Side-chain substitutions in a minibinder against a YjgF-like protein

The target was a YjgF-like protein from Clonostachys.

Target sequence: MVQCQHFAYPGMGQVLLKQHCYHQSIRIGDRIEVSGQGGWDTETGEVSKDVKTQIDQIFKNIDLALKDAGGKGWSQVYRITAYYIPETQHEDLMHMCNNIKKWIPGKEPLLTCVGVAKLTMEGMFMEIEVAAHDEEGGEAARKD

Starting binder sequence: SEEEGMSEEELEERLEKAKKVSRKAIRESKSQEDKDELRYLNYMAGSMKLRDKLKLYRKTLKRVMGKEAYEEARRKA

Backbone model:
Amino acid sequence: MVQCQHFAYPGMGQVLLKQHCYHQSIRIGDRIEVSGQGGWDTETGEVSKDVKTQIDQIFKNIDLALKDAGGKGWSQVYRITAYYIPETQHEDLMHMCNNIKKWIPGKEPLLTCVGVAKLTMEGMFMEIEVAAHDEEGGEAARKD
Amino acid sequence: SEEEGMSEEELEERLEKAKKVSRKAIRESKSQEDKDELRYLNYMAGSMKLRDKLKLYRKTLKRVMGKEAYEEARRKA
Repeated sequence: MVQCQHFAYPGMGQVLLKQHCYHQSIRIGDRIEVSGQGGWDTETGEVSKDVKTQIDQIFKNIDLALKDAGGKGWSQVYRITAYYIPETQHEDLMHMCNNIKKWIPGKEPLLTCVGVAKLTMEGMFMEIEVAAHDEEGGEAARKD
Repeated sequence: SEEEGMSEEELEERLEKAKKVSRKAIRESKSQEDKDELRYLNYMAGSMKLRDKLKLYRKTLKRVMGKEAYEEARRKA
């Protein structure tokens, strides 16, 4: 029987668990799923006013959430779902695509990218969730 | 309150100083609870009106750091 393990990375992950009652990632056997990550700095909670900086931070937060769940990071991601608001510019969406190339070179995941009316916190221009496959980590989790 | 008499430009200036103090307090505090409260304040601030945001920053920082330490840090910021 495969257990569902829950993780809240240090700093903002712990804060959001207590204040908004959700975990940043879960592991179910070989699968790691990451809750939507915004561009908050994990140590300070601040969200940059610079949209490209926010997007860079989102990718760092996802890497952290995957590793916190025992994964190897972005290399194991097979599905990306991105949410953006009307104020997000085309150049910012291209910046997101550039980050995908940077973090997963030579490998193209599934992508859904959809505009929404707003995100949870004002000042957030994008939020991204991912799913990853981690066979090695899944075997380790089943032994525990 | 003092914040009610400030212009928008003054509110923004004072808020930026408060954020600098908050970042330093997060780095230096030995209380995990205090760190997390300041982190959440920084995260939430994007949804608040400027005047209310500054009031909350000042109140929270004074409580977490103590009035004298907060005032000194504010002057240096």

Every structure and every effect on binding described here was predicted by computation, and none was measured.

The first design carried methionine in place of Arg23, glutamate in place of Asp36 and methionine in place of Leu38, and it underperformed the starting reference in silico. No reliable pose emerged. In the reference, binder Arg23 had formed a salt bridge with target Glu46, which methionine cannot do, but the loss could not be assigned to one substitution.

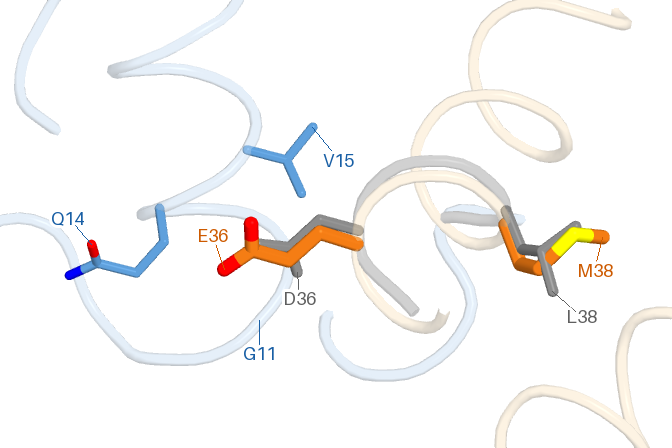
Glutamate in place of Asp36 and methionine in place of Leu38 near target Gly11, Gln14 and Val15, with old side chains gray, new ones orange and target residues blue. Dashes in these pictures mark polar contacts in a single prediction; the text follows the consensus of the predictions, so the two can differ.

With tyrosine in place of Arg14 and histidine in place of Arg23, predicted affinity was higher. Binder His23 traded the salt bridge to target Glu46 for a hydrogen bond and packed against target Thr44. Binder Glu16 gained a salt bridge to target Lys49, although it also came near the like charge of target Glu46. Position 14 made no lasting contact before or after, and neither substitution was tested alone. This design became the reference.

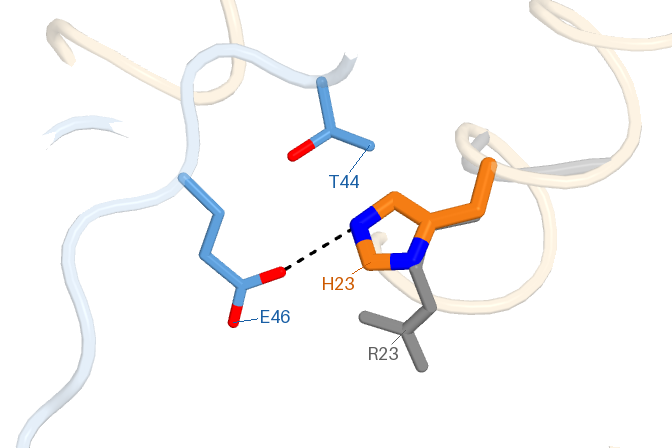
Histidine in place of Arg23, beside target Thr44 and Glu46.

Phenylalanine in place of Tyr43, alanine in place of Lys53 and methionine in place of Arg74 were together expected to enhance affinity greatly. Like the tyrosine, binder Phe43 lay against target Met12, Leu16, Trp40, Gly45 and Met121, with a backbone hydrogen bond to that glycine. Binder Ser47 gained packing on target Glu122, while positions 53 and 74 stayed out of steady contact. Removing a hydroxyl from such nonpolar surroundings may have lowered the cost of burial, but the nearly unchanged contacts did not explain so large a gain. All three substitutions passed into the new reference.

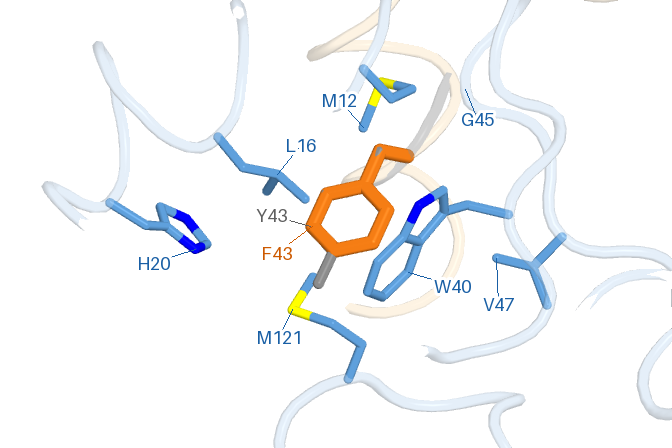
Phenylalanine in place of Tyr43, among target Met12, Leu16, Trp40, Gly45 and Met121.

Arginine in place of His23, with asparagine in place of Ser31, left predicted affinity about the same. The binder's arginine restored the salt bridge to target Glu46 and still packed on target Thr44, while Asn31, in a binder loop, made no steady contact. A charged and a neutral partner for the target glutamate seemed to serve similarly. The reference was kept.

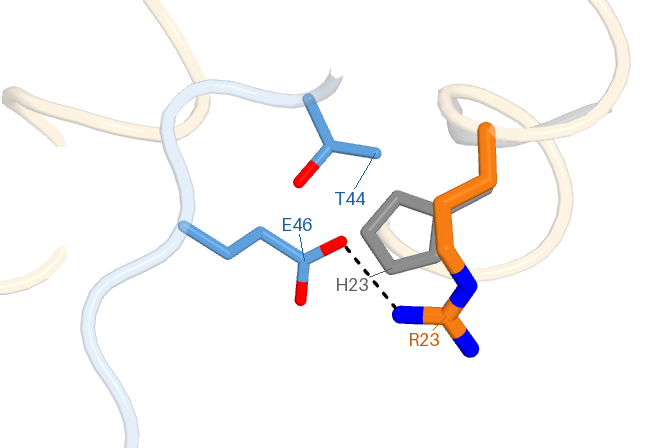
Arginine in place of His23, with target Thr44 and Glu46.

A design with isoleucine in place of Leu38, glutamine in place of Arg39 and isoleucine in place of Phe43 underperformed by a wide margin in silico. Binder Gln39 kept the hydrogen bond to the backbone of target Glu43 but lost the salt bridge to its side chain. Binder Ile43, shorter and branched near the backbone, lost both target Leu16 and the hydrogen bond to target Gly45. Binder Ser47 also let go of target Glu122, whereas position 38 stayed marginal. The damage probably arose along this central stretch of the second helix.

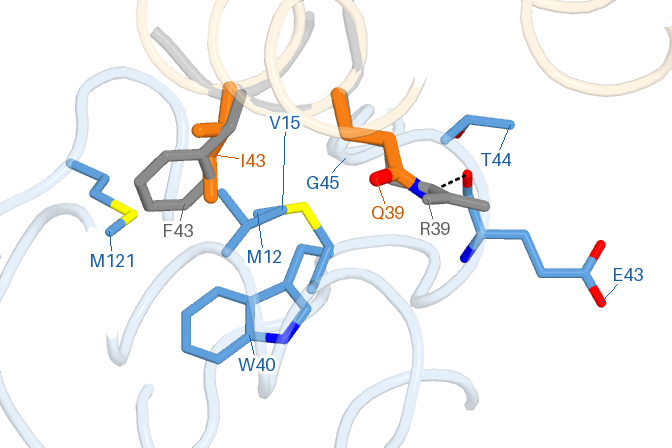
Glutamine in place of Arg39 and isoleucine in place of Phe43, near target Met12, Val15, Trp40, Glu43 and Gly45.

Predicted affinity was much lower with proline in place of Asp36, tyrosine in place of Leu38 and asparagine in place of Gly46. Binder Asn46 made new hydrogen bonds to the backbone of target Gly45 and Val47, but those from binder Phe43 to target Gly45 and from binder Ser47 to target Glu122 disappeared. A side chain where glycine had been may have displaced the helix. Binder Pro36, which only grazed target Val15, could also have distorted it, and binder Tyr38 found no steady partner.

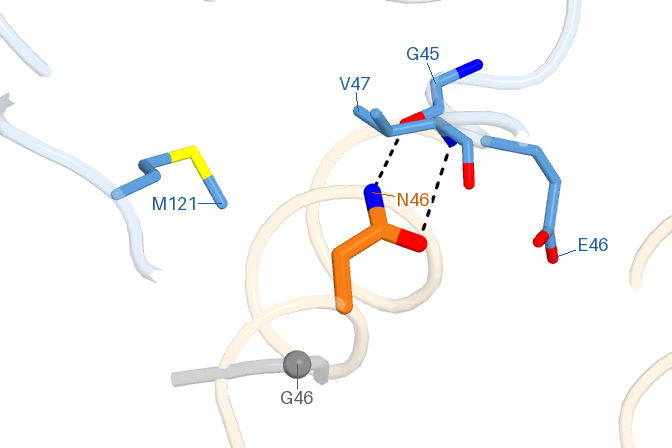
Asparagine in place of Gly46, beside target Gly45, Glu46 and Val47.

Pairing arginine in place of His23 with glutamate in place of Lys76 made no appreciable difference in silico. Binder Arg23 again formed a salt bridge with target Glu46, binder Asn42 lost its packing on target Gly45, and position 76 stayed clear of the target. The reference stood, and this second tie suggested that histidine alone had not accounted for the earlier gain.

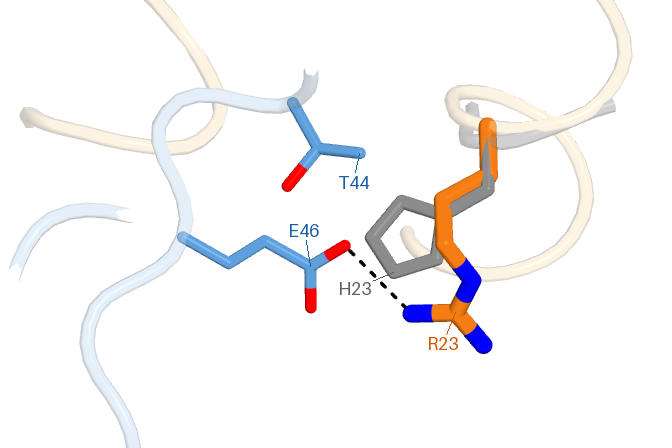
Arginine in place of His23, next to target Thr44 and Glu46.

Asparagine in place of Glu16, histidine in place of Arg39 and proline in place of Phe43 were expected to reduce affinity sharply. The complex could not be modelled with confidence. Proline lacks an amide hydrogen and tends to break a helix, so it was a plausible culprit at binder position 43. However, the design also removed the charged partners of target Lys49 and Glu43.

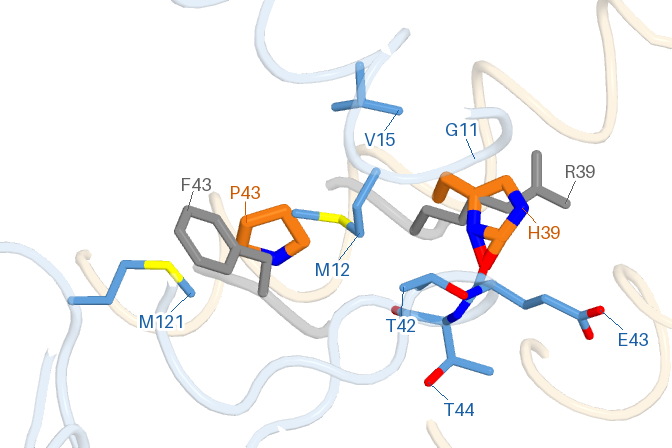
Histidine in place of Arg39 and proline in place of Phe43, with target Met12, Val15, Glu43, Thr44 and Met121.

The design bearing serine in place of Ile26, leucine in place of Arg39 and threonine in place of Asn42 had far lower predicted affinity. Binder Leu39 covered the same target residues as arginine, but without the salt bridge or backbone hydrogen bond to target Glu43. Binder Thr42 packed along the same target loop yet lost the hydrogen bond to the backbone of target Thr44. Binder Ser26 fell out of contact, and binder His23 lost its bond to target Glu46. Packing apparently could not replace these polar interactions.

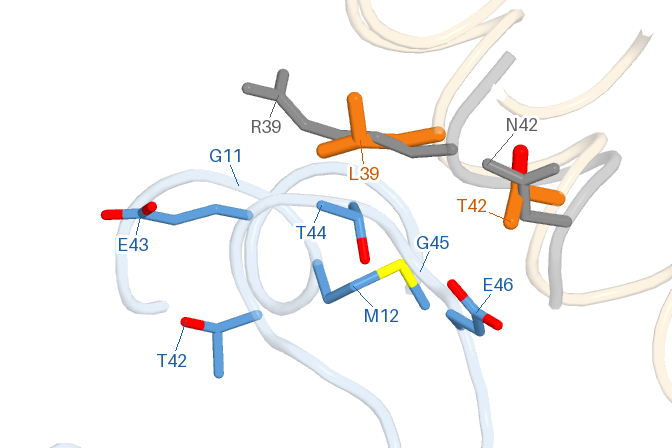
Leucine in place of Arg39 and threonine in place of Asn42, along target Glu43, Thr44, Gly45 and Glu46.

Glutamine in place of Asn42 and phenylalanine in place of Ser47 gave a design that underperformed heavily in silico. Binder Gln42 still bonded to the backbone of target Thr44. Binder Phe47 spread over target Val47 and Met121 through Met124, but gave up the serine's hydrogen bond to the backbone of target Glu122. Meanwhile binder Phe43 lost target Leu16 and its bond to target Gly45, so the added bulk may have pushed the neighboring helical turn out of its seat.

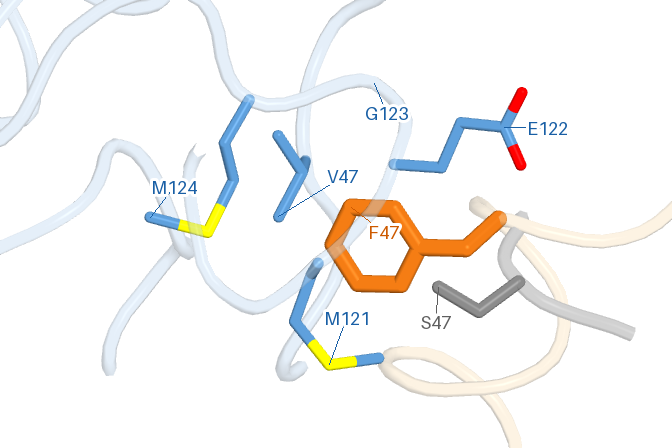
Phenylalanine in place of Ser47, against target Val47, Met121, Glu122, Gly123 and Met124.

With methionine in place of both Arg39 and Phe43, predicted affinity was lower. Binder Met43 reproduced the ring's contacts, including the backbone hydrogen bond. Binder Met39 lost its packing on target Val15 and its polar bonds to target Glu43. Those losses offered one explanation, and the greater flexibility of methionine at position 43 offered another.

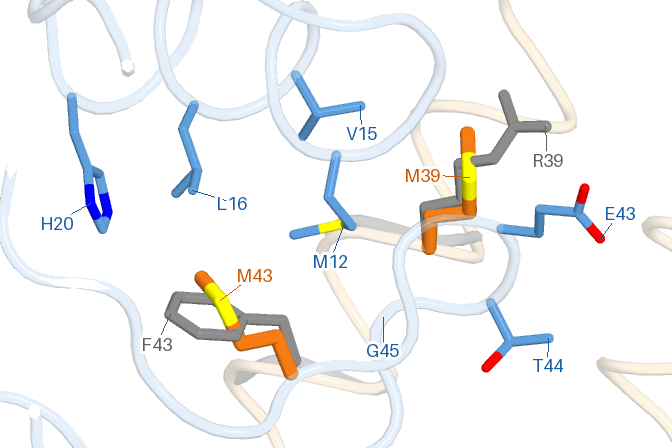
Methionine in place of Arg39 and Phe43, near target Met12, Val15, Leu16, Glu43 and Gly45.

Phenylalanine in place of Glu16, glutamine in place of His23 and phenylalanine in place of Tyr40 were expected to reduce affinity greatly. Binder Gln23 preserved the hydrogen bond to target Glu46, but binder Phe16 gave up the salt bridge to target Lys49. Binder Phe40 still lay on target Val15, Gln19 and His20, without a hydroxyl to bond to the histidine. Unlike the one at position 43, this tyrosine's hydroxyl had a partner on the target, though its worth could not be separated from that of the salt bridge.

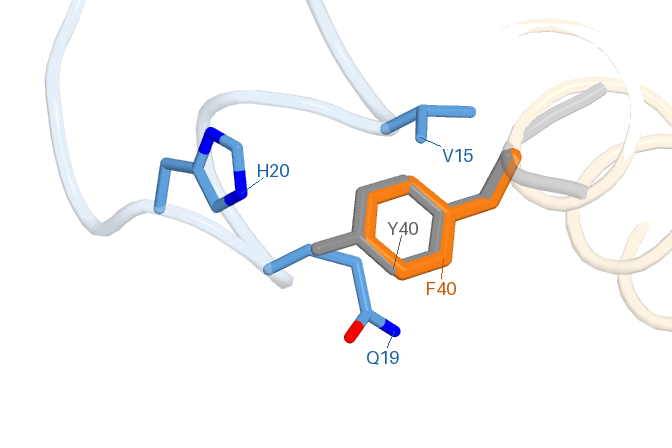
Phenylalanine in place of Tyr40, beside target Val15, Gln19 and His20.

In silico, a design with aspartate in place of Glu16, histidine in place of Arg39 and leucine in place of Phe43 fell far below the reference. It yielded no trustworthy pose, even though leucine suits a helix. Both designs with histidine at binder position 39 had ended this way, perhaps because it is too short and too weakly charged to pair with target Glu43. Both had also altered binder positions 16 and 43, leaving the cause open.

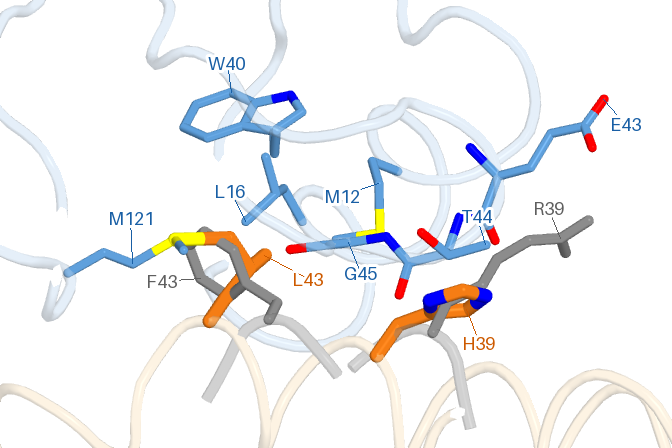
Leucine in place of Phe43 and histidine in place of Arg39, with target Met12, Leu16, Trp40, Glu43 and Met121.

Methionine in place of Phe43, combined with arginine in place of Ala45, lowered predicted affinity. Binder Met43 again kept the ring's contacts, and binder Arg45 made no steady ones. New salt bridges, from binder Lys19 to target Glu46 and from binder Asp36 to target Lys18, did not rescue the design. The contacts gave no clear reason for the decline, but with binder Arg39 intact, it hinted that a rigid ring filled this site better than a flexible chain.

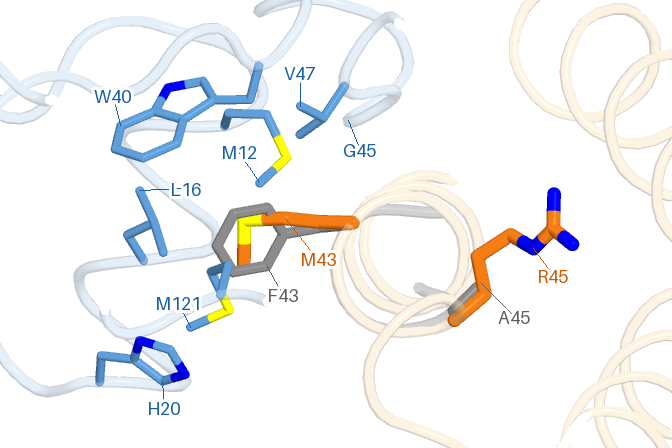
Methionine in place of Phe43 and arginine in place of Ala45, with target Met12, Leu16, Trp40 and Met121.

A design with leucine in place of Tyr40 and threonine in place of Ser47 underperformed in silico. Binder Leu40 retained target Val15 and Gln19 but no longer reached target His20. Binder Thr47 rested on target Met121 and lost the backbone bond to target Glu122, despite still having a hydroxyl. Each substitution thus cost a hydrogen bond, and either could have mattered.

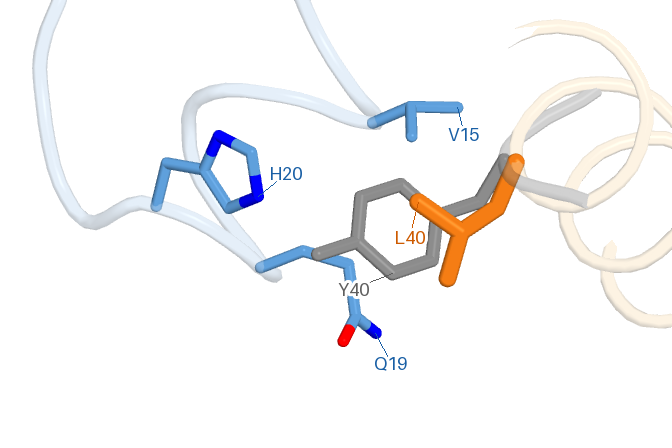
Leucine in place of Tyr40, near target Val15, Gln19 and His20.

Predicted affinity dropped steeply with methionine in place of Lys19, leucine in place of Asn42 and leucine in place of Gly46. No dependable pose was found. Binder Lys19 had only brushed the target, so suspicion fell on the other two. Leucine could not make the asparagine's hydrogen bond to the backbone of target Thr44, and at binder position 46 it may have crowded the target, as asparagine seemed to.

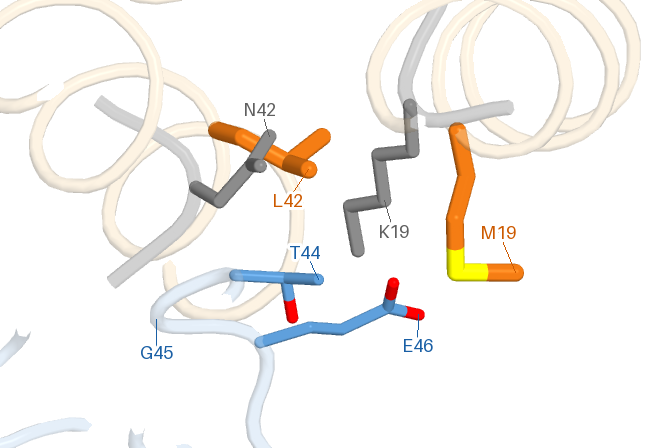
Leucine in place of Asn42 and methionine in place of Lys19, laid onto the reference pose near target Thr44, Gly45 and Glu46.

Tyrosine in place of Arg39 and histidine in place of Tyr40 were expected to reduce affinity substantially. Binder Tyr39 packed where arginine had, but made neither polar bond to target Glu43. Binder His40 kept a hydrogen bond to target His20 while losing its packing there, and binder Ser47 lost its packing on target Glu122. A new salt bridge from binder Asp36 to target Lys18 did not compensate. Again, covering the surface appeared to be a poor substitute for pairing with the target glutamate.

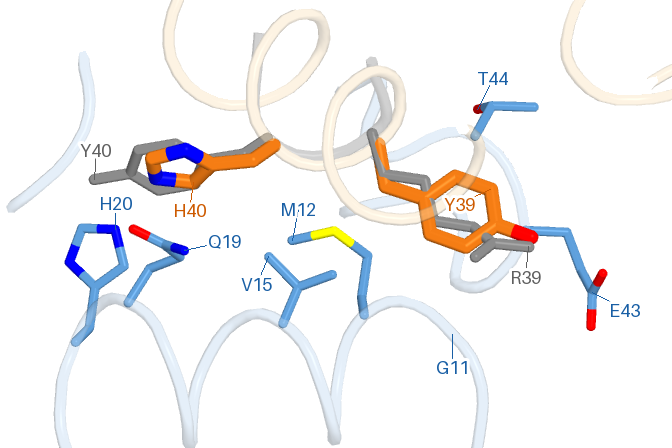
Tyrosine in place of Arg39 and histidine in place of Tyr40, with target Val15, Gln19, His20, Glu43 and Thr44.

The best design overall was therefore the third, with Tyr14, His23, Phe43, Ala53 and Met74 carried forward in the binder. It far outperformed the starting design in silico, and its interface was predicted with confidence.

Final binder sequence: SEEEGMSEEELEEYLEKAKKVSHKAIRESKSQEDKDELRYLNFMAGSMKLRDALKLYRKTLKRVMGKEAYEEAMRKA

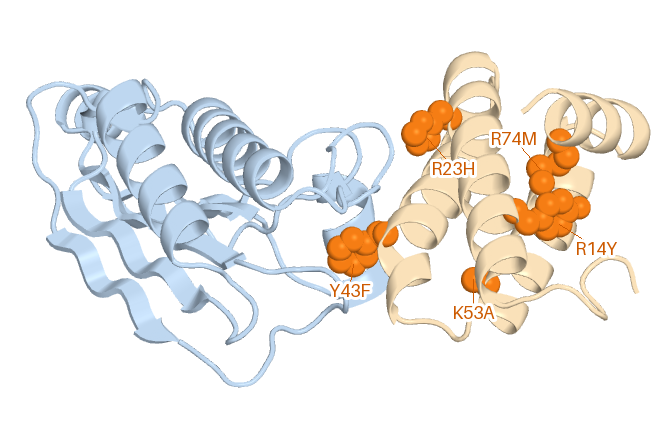
The whole final complex, with the target pale blue, the binder pale orange and side chains that differ from the start as orange spheres.

Against this target, the predictions favored an interface carried by the binder's second helix, with phenylalanine at position 43 set among target Met12, Leu16, Trp40 and Met121 and its backbone bonded to target Gly45. Around it they favored binder side chains with specific polar partners: Arg39 for target Glu43, Tyr40 for target His20, Asn42 for the backbone of target Thr44, and the small Ser47 for the backbone of target Glu122. On the first helix, histidine or arginine at position 23 suited target Glu46, and Glu16 paired with target Lys49.

The predictions disfavored aliphatic side chains at binder position 43, loss of the arginine at 39, added bulk at 46 or 47, and proline within the second helix. Since substitutions always came in groups, these preferences were inferences, but extra packing or peripheral salt bridges never offset a disturbed central helix in the models.